Designing a nanobody against the flagellar secretion chaperone FliS

The binder covers a helical surface of bacterial FliS, where methionines, tyrosines and other hydrophobic side chains lie among charged ones. All structures and binding outcomes here are computed rather than measured.

Target sequence: MKKNPFQKYKNTSVESASREKLLLMMYEGAIKYVKKALLAIENQNIAERGMNVGYAYDVIMELNNTLNHEVGGEVAKNLEQLYLFMTTELIKANINADKEKLQSVLKILETLYDGWVQAIEKLKKEATAS

Starting nanobody: QVQLVESGGGLVQAGGSLRLSCAASRRISGRYDSAWFRQAPGKEREFVAKIGGHRNFTTYGDSVKGRFTISRDNAEYLVYLQMDSLKPEDTAVYYCAAGRFYGGLESAEDAAYWGQGTQVTVSS

Numbering runs sequentially along each chain, not by an antibody scheme. Initially, the binder's CDR1 meets FliS Tyr55, its CDR2 lies along the same helix, and its CDR3 also reaches FliS Glu15, Met25, Met26 and Tyr33. Each mutant is made from and compared with the current lead, the best binder so far.

Binder glycine 103, in CDR3, only grazes FliS Lys32. Could you say whether glycine 103 to methionine is a favourable change?

Prediction: Yes, favourable, and this mutant becomes the current lead. Met103 rests against FliS Met25 and forms a backbone hydrogen bond with Lys32. The binder shifts, its Arg55 largely replacing its His54 against FliS Asp58. Added hydrophobic contact probably helps.

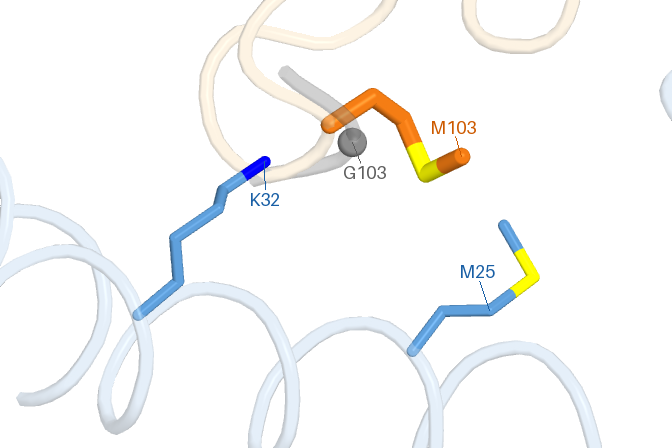
Glycine 103 to methionine by FliS Met25 and Lys32, with old in gray, new in orange and target residues in blue. The close-ups each come from a single predicted structure, whose polar contacts are dashed; the discussion ignores those that don't recur across predictions.

In CDR3, Tyr102 sits against FliS Leu22, Met25, Met26 and Val59, while Ala111 makes no lasting contact. Do tyrosine 102 to tryptophan and alanine 111 to threonine leave binding intact?

Prediction: Yes, essentially untouched, so the current lead stays. In a shifted pose, Trp102 covers the same hydrophobic patch plus FliS Glu62, and Thr111 brushes FliS Val14, without evident benefit.

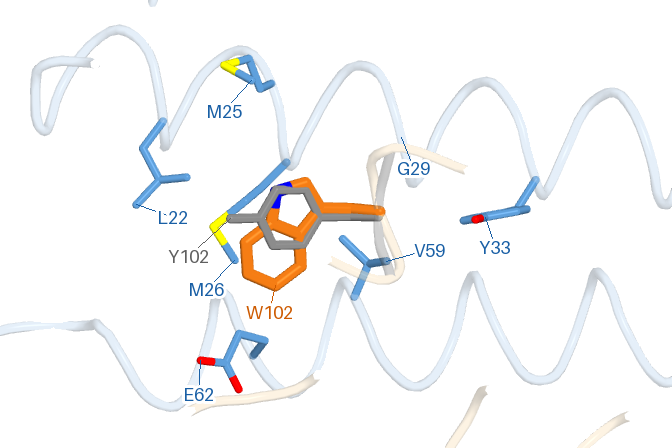
Tyrosine 102 to tryptophan by FliS Leu22, Met25, Met26, Val59 and Glu62.

Binder Met103 contacts FliS Met25 and Lys32, and binder Ala112 skims Asn11 and Val14. How do methionine 103 to tryptophan and alanine 112 to serine affect the bound state?

Prediction: It is destabilised. Trp103 keeps the backbone bond but leans on FliS Glu28, while Ser112 remains peripheral. Binder positions 102 and 103 both lose their packing against FliS Met25, which may explain the decline.

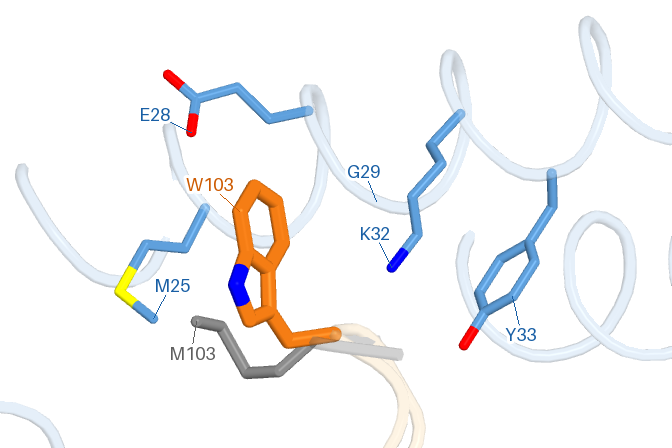
Methionine 103 to tryptophan by FliS Met25, Glu28 and Lys32.

In CDR2, Arg55 lies against FliS Gly54 and salt-bridges Asp58, while Thr59 grazes FliS Met51. With arginine 55 to lysine and threonine 59 to glutamate, does the mutant bind more tightly?

Prediction: No, binding is much weaker. No reliable pose emerges, so contacts cannot show which change is responsible.

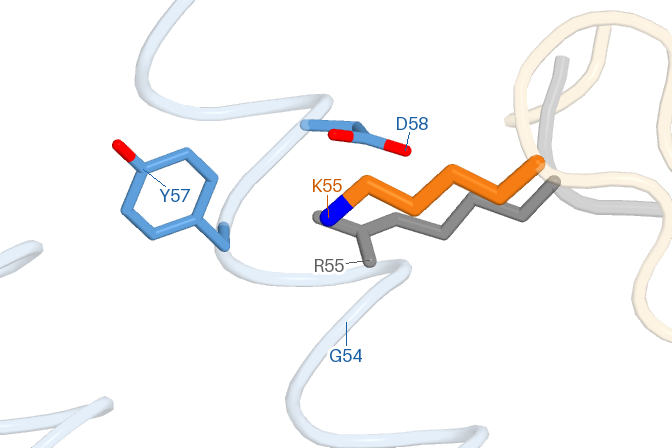
Arginine 55 to lysine by FliS Gly54, Tyr57 and Asp58.

The current lead thus keeps Arg55 paired with FliS Asp58. Does arginine 55 to histidine reduce binding?

Prediction: Yes, greatly, and the binder cannot be placed with confidence. Histidine, shorter and mostly uncharged, probably cannot sustain the salt bridge.

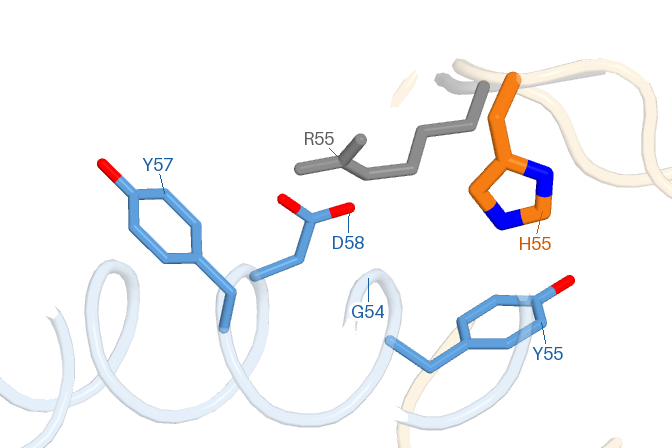
Arginine 55 to histidine by FliS Gly54 and Asp58.

In CDR3, Phe101 nestles against FliS Tyr55, Asp58 and Val59, and both it and Gly104 make backbone hydrogen bonds with FliS Tyr33. Do phenylalanine 101 to arginine and glycine 104 to glutamine make a better binder?

Prediction: No, a far worse one, without a settled pose. Burying a charge or crowding the loop could each be responsible.

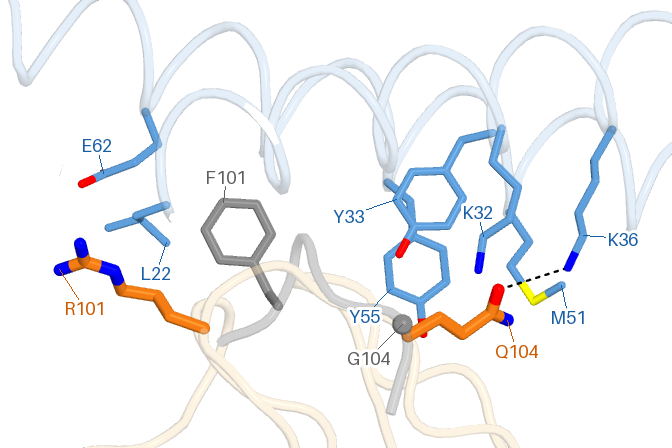
Phenylalanine 101 to arginine and glycine 104 to glutamine by FliS Tyr33 and Tyr55.

Binder Phe101 and Tyr102 together span FliS Tyr55 and the hydrophobic patch. Are phenylalanine 101 to histidine and tyrosine 102 to asparagine favourable for binding?

Prediction: No, strongly unfavourable, and the pose is uncertain. Smaller, more polar side chains probably cover this greasy surface poorly.

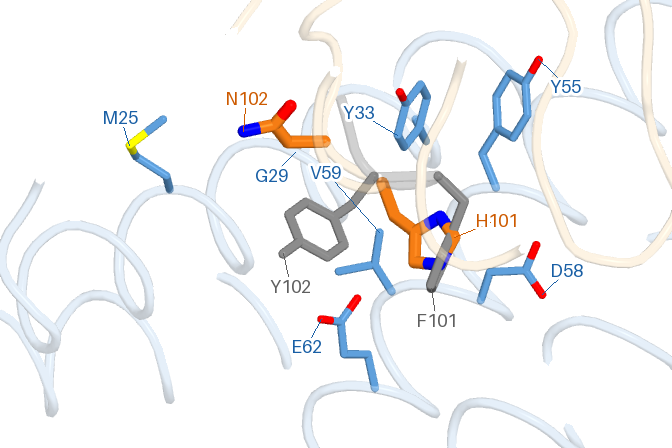
Phenylalanine 101 to histidine and tyrosine 102 to asparagine by FliS Met25, Tyr55 and Val59.

Asp33 in CDR1 hydrogen-bonds to and rests against FliS Tyr55, and Glu106 in CDR3 salt-bridges FliS Lys36. Do aspartate 33 to leucine and glutamate 106 to methionine leave binding intact?

Prediction: No, they severely impair it, leaving no dependable pose. The likely reason is that neither hydrophobic replacement can supply those polar interactions.

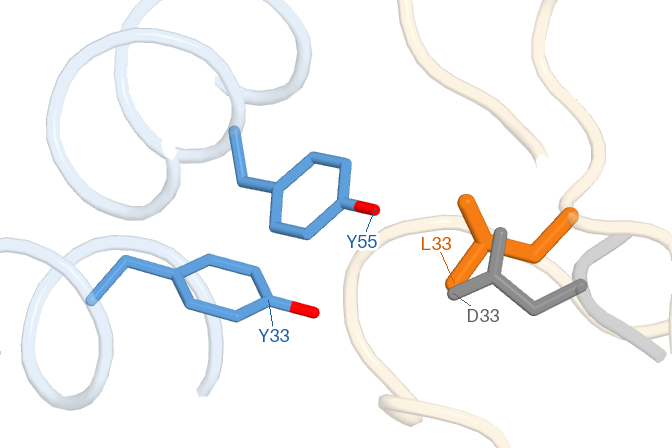
Aspartate 33 to leucine by FliS Tyr33 and Tyr55.

In CDR1, Ile28 has no persistent target contact, and Arg31 salt-bridges FliS Glu62. How would you characterise the impact of isoleucine 28 to leucine and arginine 31 to lysine?

Prediction: The bound state is stabilised, and both changes carry forward. Lys31 keeps the bridge and also packs against FliS Glu62, although binder Tyr113 loses its packing with Glu15. Lysine may fit better, or Leu28 may help shape the loop.

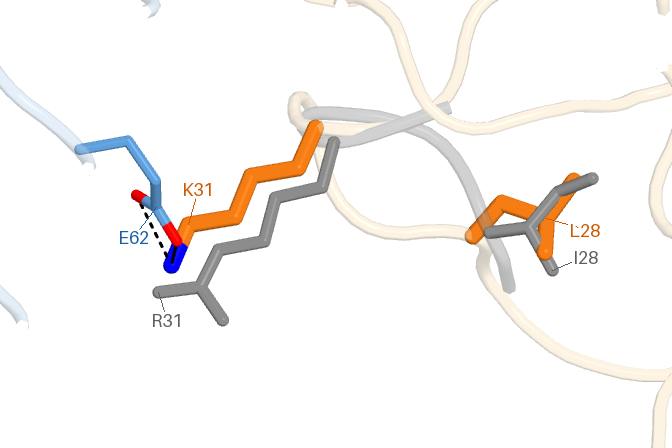
Arginine 31 to lysine and isoleucine 28 to leucine, with FliS Glu62.

Binder Lys31 now pairs with FliS Glu62. Does the lysine 31 to threonine mutant bind more tightly than the current lead?

Prediction: No, binding is far weaker. Short, neutral Thr31 hardly reaches the glutamate, suggesting that the salt bridge matters.

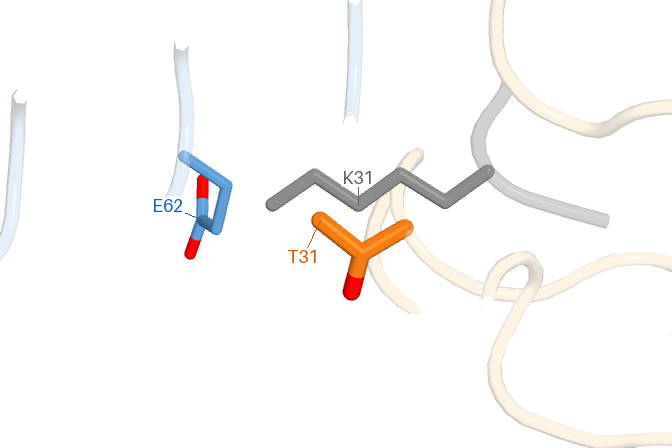
Lysine 31 to threonine by FliS Glu62.

His54 in CDR2 only brushes FliS Asp58. Does histidine 54 to arginine reduce binding?

Prediction: No, it increases it, and the change is kept. Arg54 joins its neighbour Arg55 in salt-bridging FliS Asp58, probably thanks to its length and positive charge.

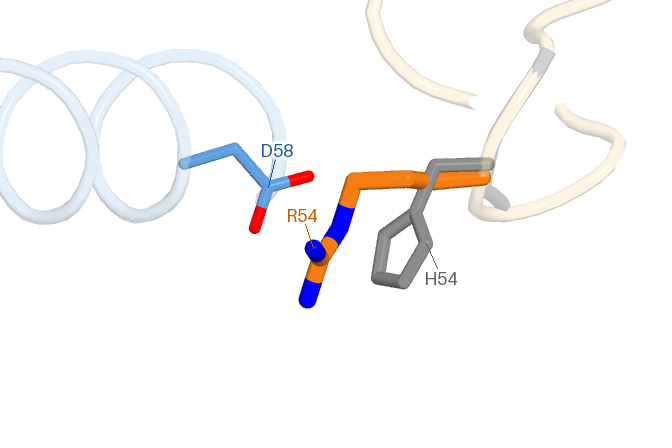
Histidine 54 to arginine by FliS Asp58.

Binder Asp33 still bonds to FliS Tyr55, and binder Tyr102 covers the hydrophobic patch. Do aspartate 33 to tyrosine and tyrosine 102 to arginine make a better binder?

Prediction: No, a much worse one, with no trustworthy pose. Extra bulk at 33, charge at 102 or both may be to blame.

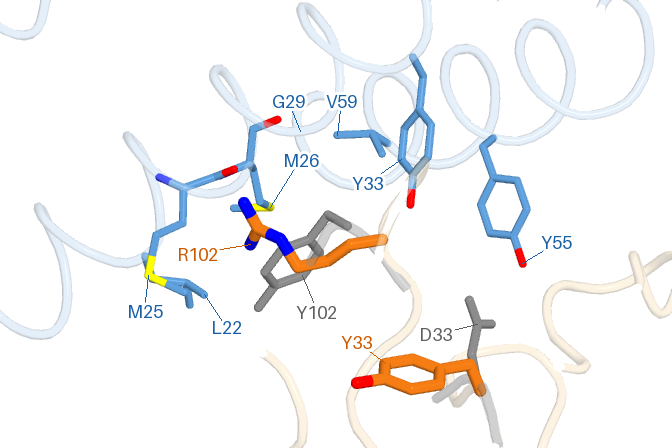
Tyrosine 102 to arginine and aspartate 33 to tyrosine, laid onto the earlier pose, by FliS Met25, Met26 and Tyr55.

Ser34 in CDR1 makes no lasting contact, while binder Tyr102 remains on the patch. Are serine 34 to threonine and tyrosine 102 to tryptophan favourable changes?

Prediction: Yes, together they are favourable, and both enter the current lead. The pose shifts, but Trp102 touches the same residues and Thr34 gains no partner, so contacts do not explain the gain. Since the earlier mutant with Trp102 is neutral, Thr34 or the intervening changes may matter.

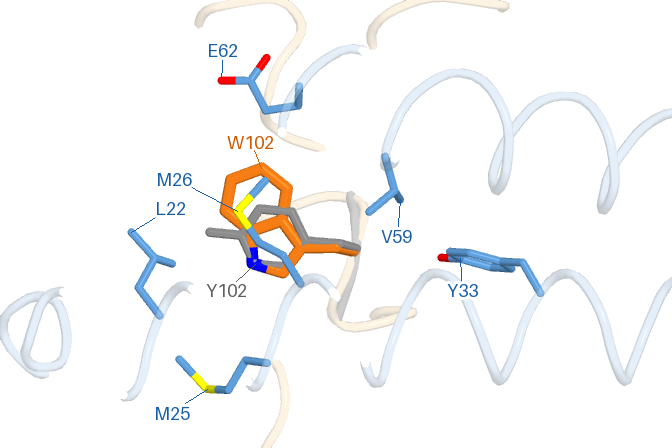
Tyrosine 102 to tryptophan, with the old binder laid onto the new pose, by FliS Leu22, Met25, Met26 and Val59.

Binder Trp102 now covers the patch, and binder Gly104 skims FliS Lys32 and Tyr33. Do tryptophan 102 to serine and glycine 104 to serine leave binding intact?

Prediction: No, they impair it badly. In a shifted pose, Ser104 hydrogen-bonds to FliS Lys32 and Tyr33, but Ser102 loses FliS Leu22 and Met25, and binder Met103 loses its backbone bond. The new bonds apparently cannot repay these losses.

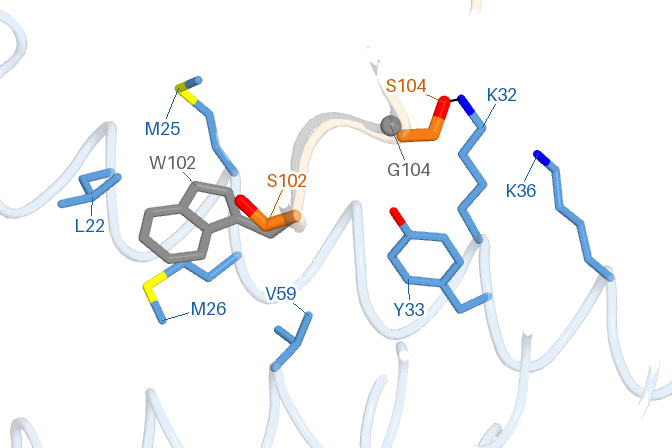
Tryptophan 102 to serine and glycine 104 to serine by FliS Leu22, Met25, Lys32 and Tyr33.

Binder Asp33 retains its hydrogen bond to FliS Tyr55. What does aspartate 33 to proline do to the bound state?

Prediction: It is greatly destabilised, and no clear pose remains. Proline cannot make that side-chain bond and may also distort CDR1.

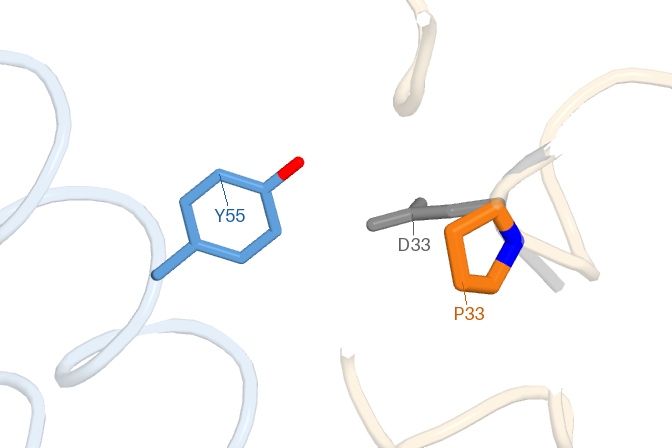
Aspartate 33 to proline, laid onto the earlier pose, by FliS Tyr55.

Binder Arg55 still lies against FliS Gly54 and Asp58. Does arginine 55 to lysine, on its own, give tighter binding?

Prediction: No, binding is weaker. Lys55 keeps the salt bridge but loses the packing as the pose shifts, suggesting that charge alone is not enough.

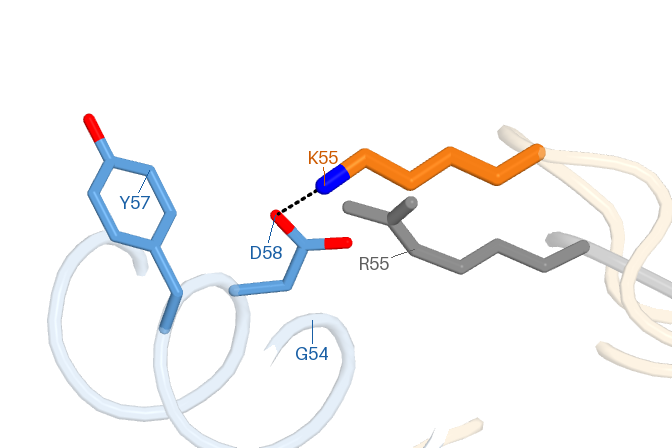
Arginine 55 to lysine by FliS Gly54, Tyr57 and Asp58.

Lys50 in CDR2 grazes FliS Tyr55, and binder Ala112 now lacks any steady contact. Do lysine 50 to tyrosine and alanine 112 to glutamine make a better binder?

Prediction: No, a far worse one. Tyr50 hydrogen-bonds to and presses against FliS Tyr55, while Gln112 finds no partner. The binder shifts, its Arg55 gaining a bond to the FliS Gly54 backbone and its Asp33 losing packing against FliS Tyr55. The new ring may crowd the aspartate.

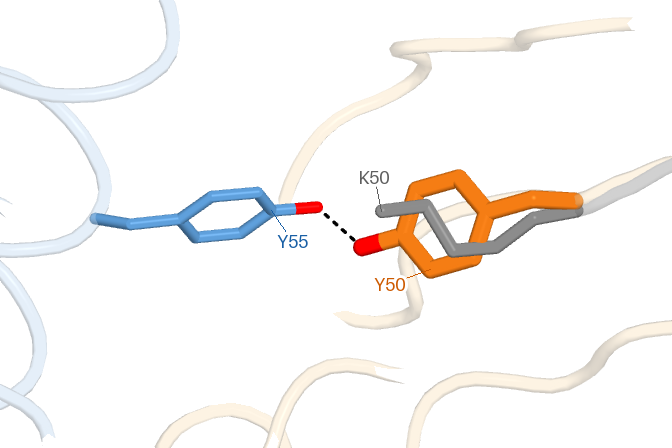
Lysine 50 to tyrosine, with the old binder laid onto the new pose, by FliS Tyr55.

The best design overall carries Leu28, Lys31, Thr34, Arg54, Trp102 and Met103. It is predicted to bind far better than the starting nanobody, with a confidently modelled interface.

Final sequence: QVQLVESGGGLVQAGGSLRLSCAASRRLSGKYDTAWFRQAPGKEREFVAKIGGRRNFTTYGDSVKGRFTISRDNAEYLVYLQMDSLKPEDTAVYYCAAGRFWMGLESAEDAAYWGQGTQVTVSS

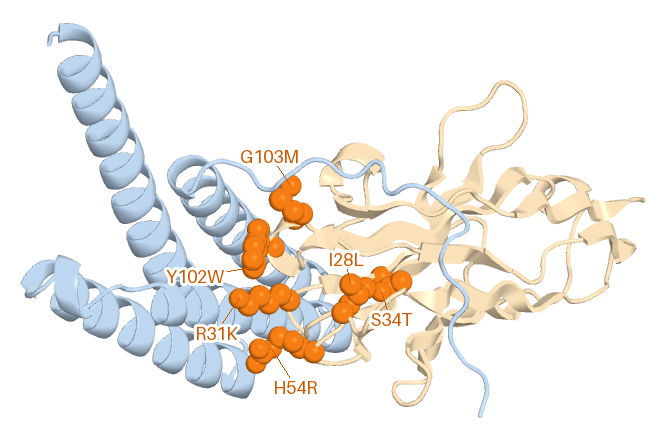
The whole complex, with FliS pale blue, the binder pale orange and side chains that differ from the start as orange spheres.

Against FliS, the predictions favour a hydrophobic CDR3: Phe101 against target Tyr55 and Val59, a large aromatic at 102 over target Leu22, Met25, Met26 and Val59, and Met103 on target Met25. They also favour positive charges facing the target's acids, with Lys31 at Glu62 and arginines 54 and 55 at Asp58. Binder Asp33 supplies a hydrogen bond to target Tyr55, and binder Phe57, never varied, covers target Met51 and Tyr55.

The predictions discourage shortening binder Lys31 to threonine, replacing Asp33, or swapping Arg55 even for lysine. Judging only from paired changes, they also disfavour small polar or charged residues at binder positions 101 and 102, and bulky rings at 50 and 103. New hydrogen bonds appear to be a poor trade when they cost established packing.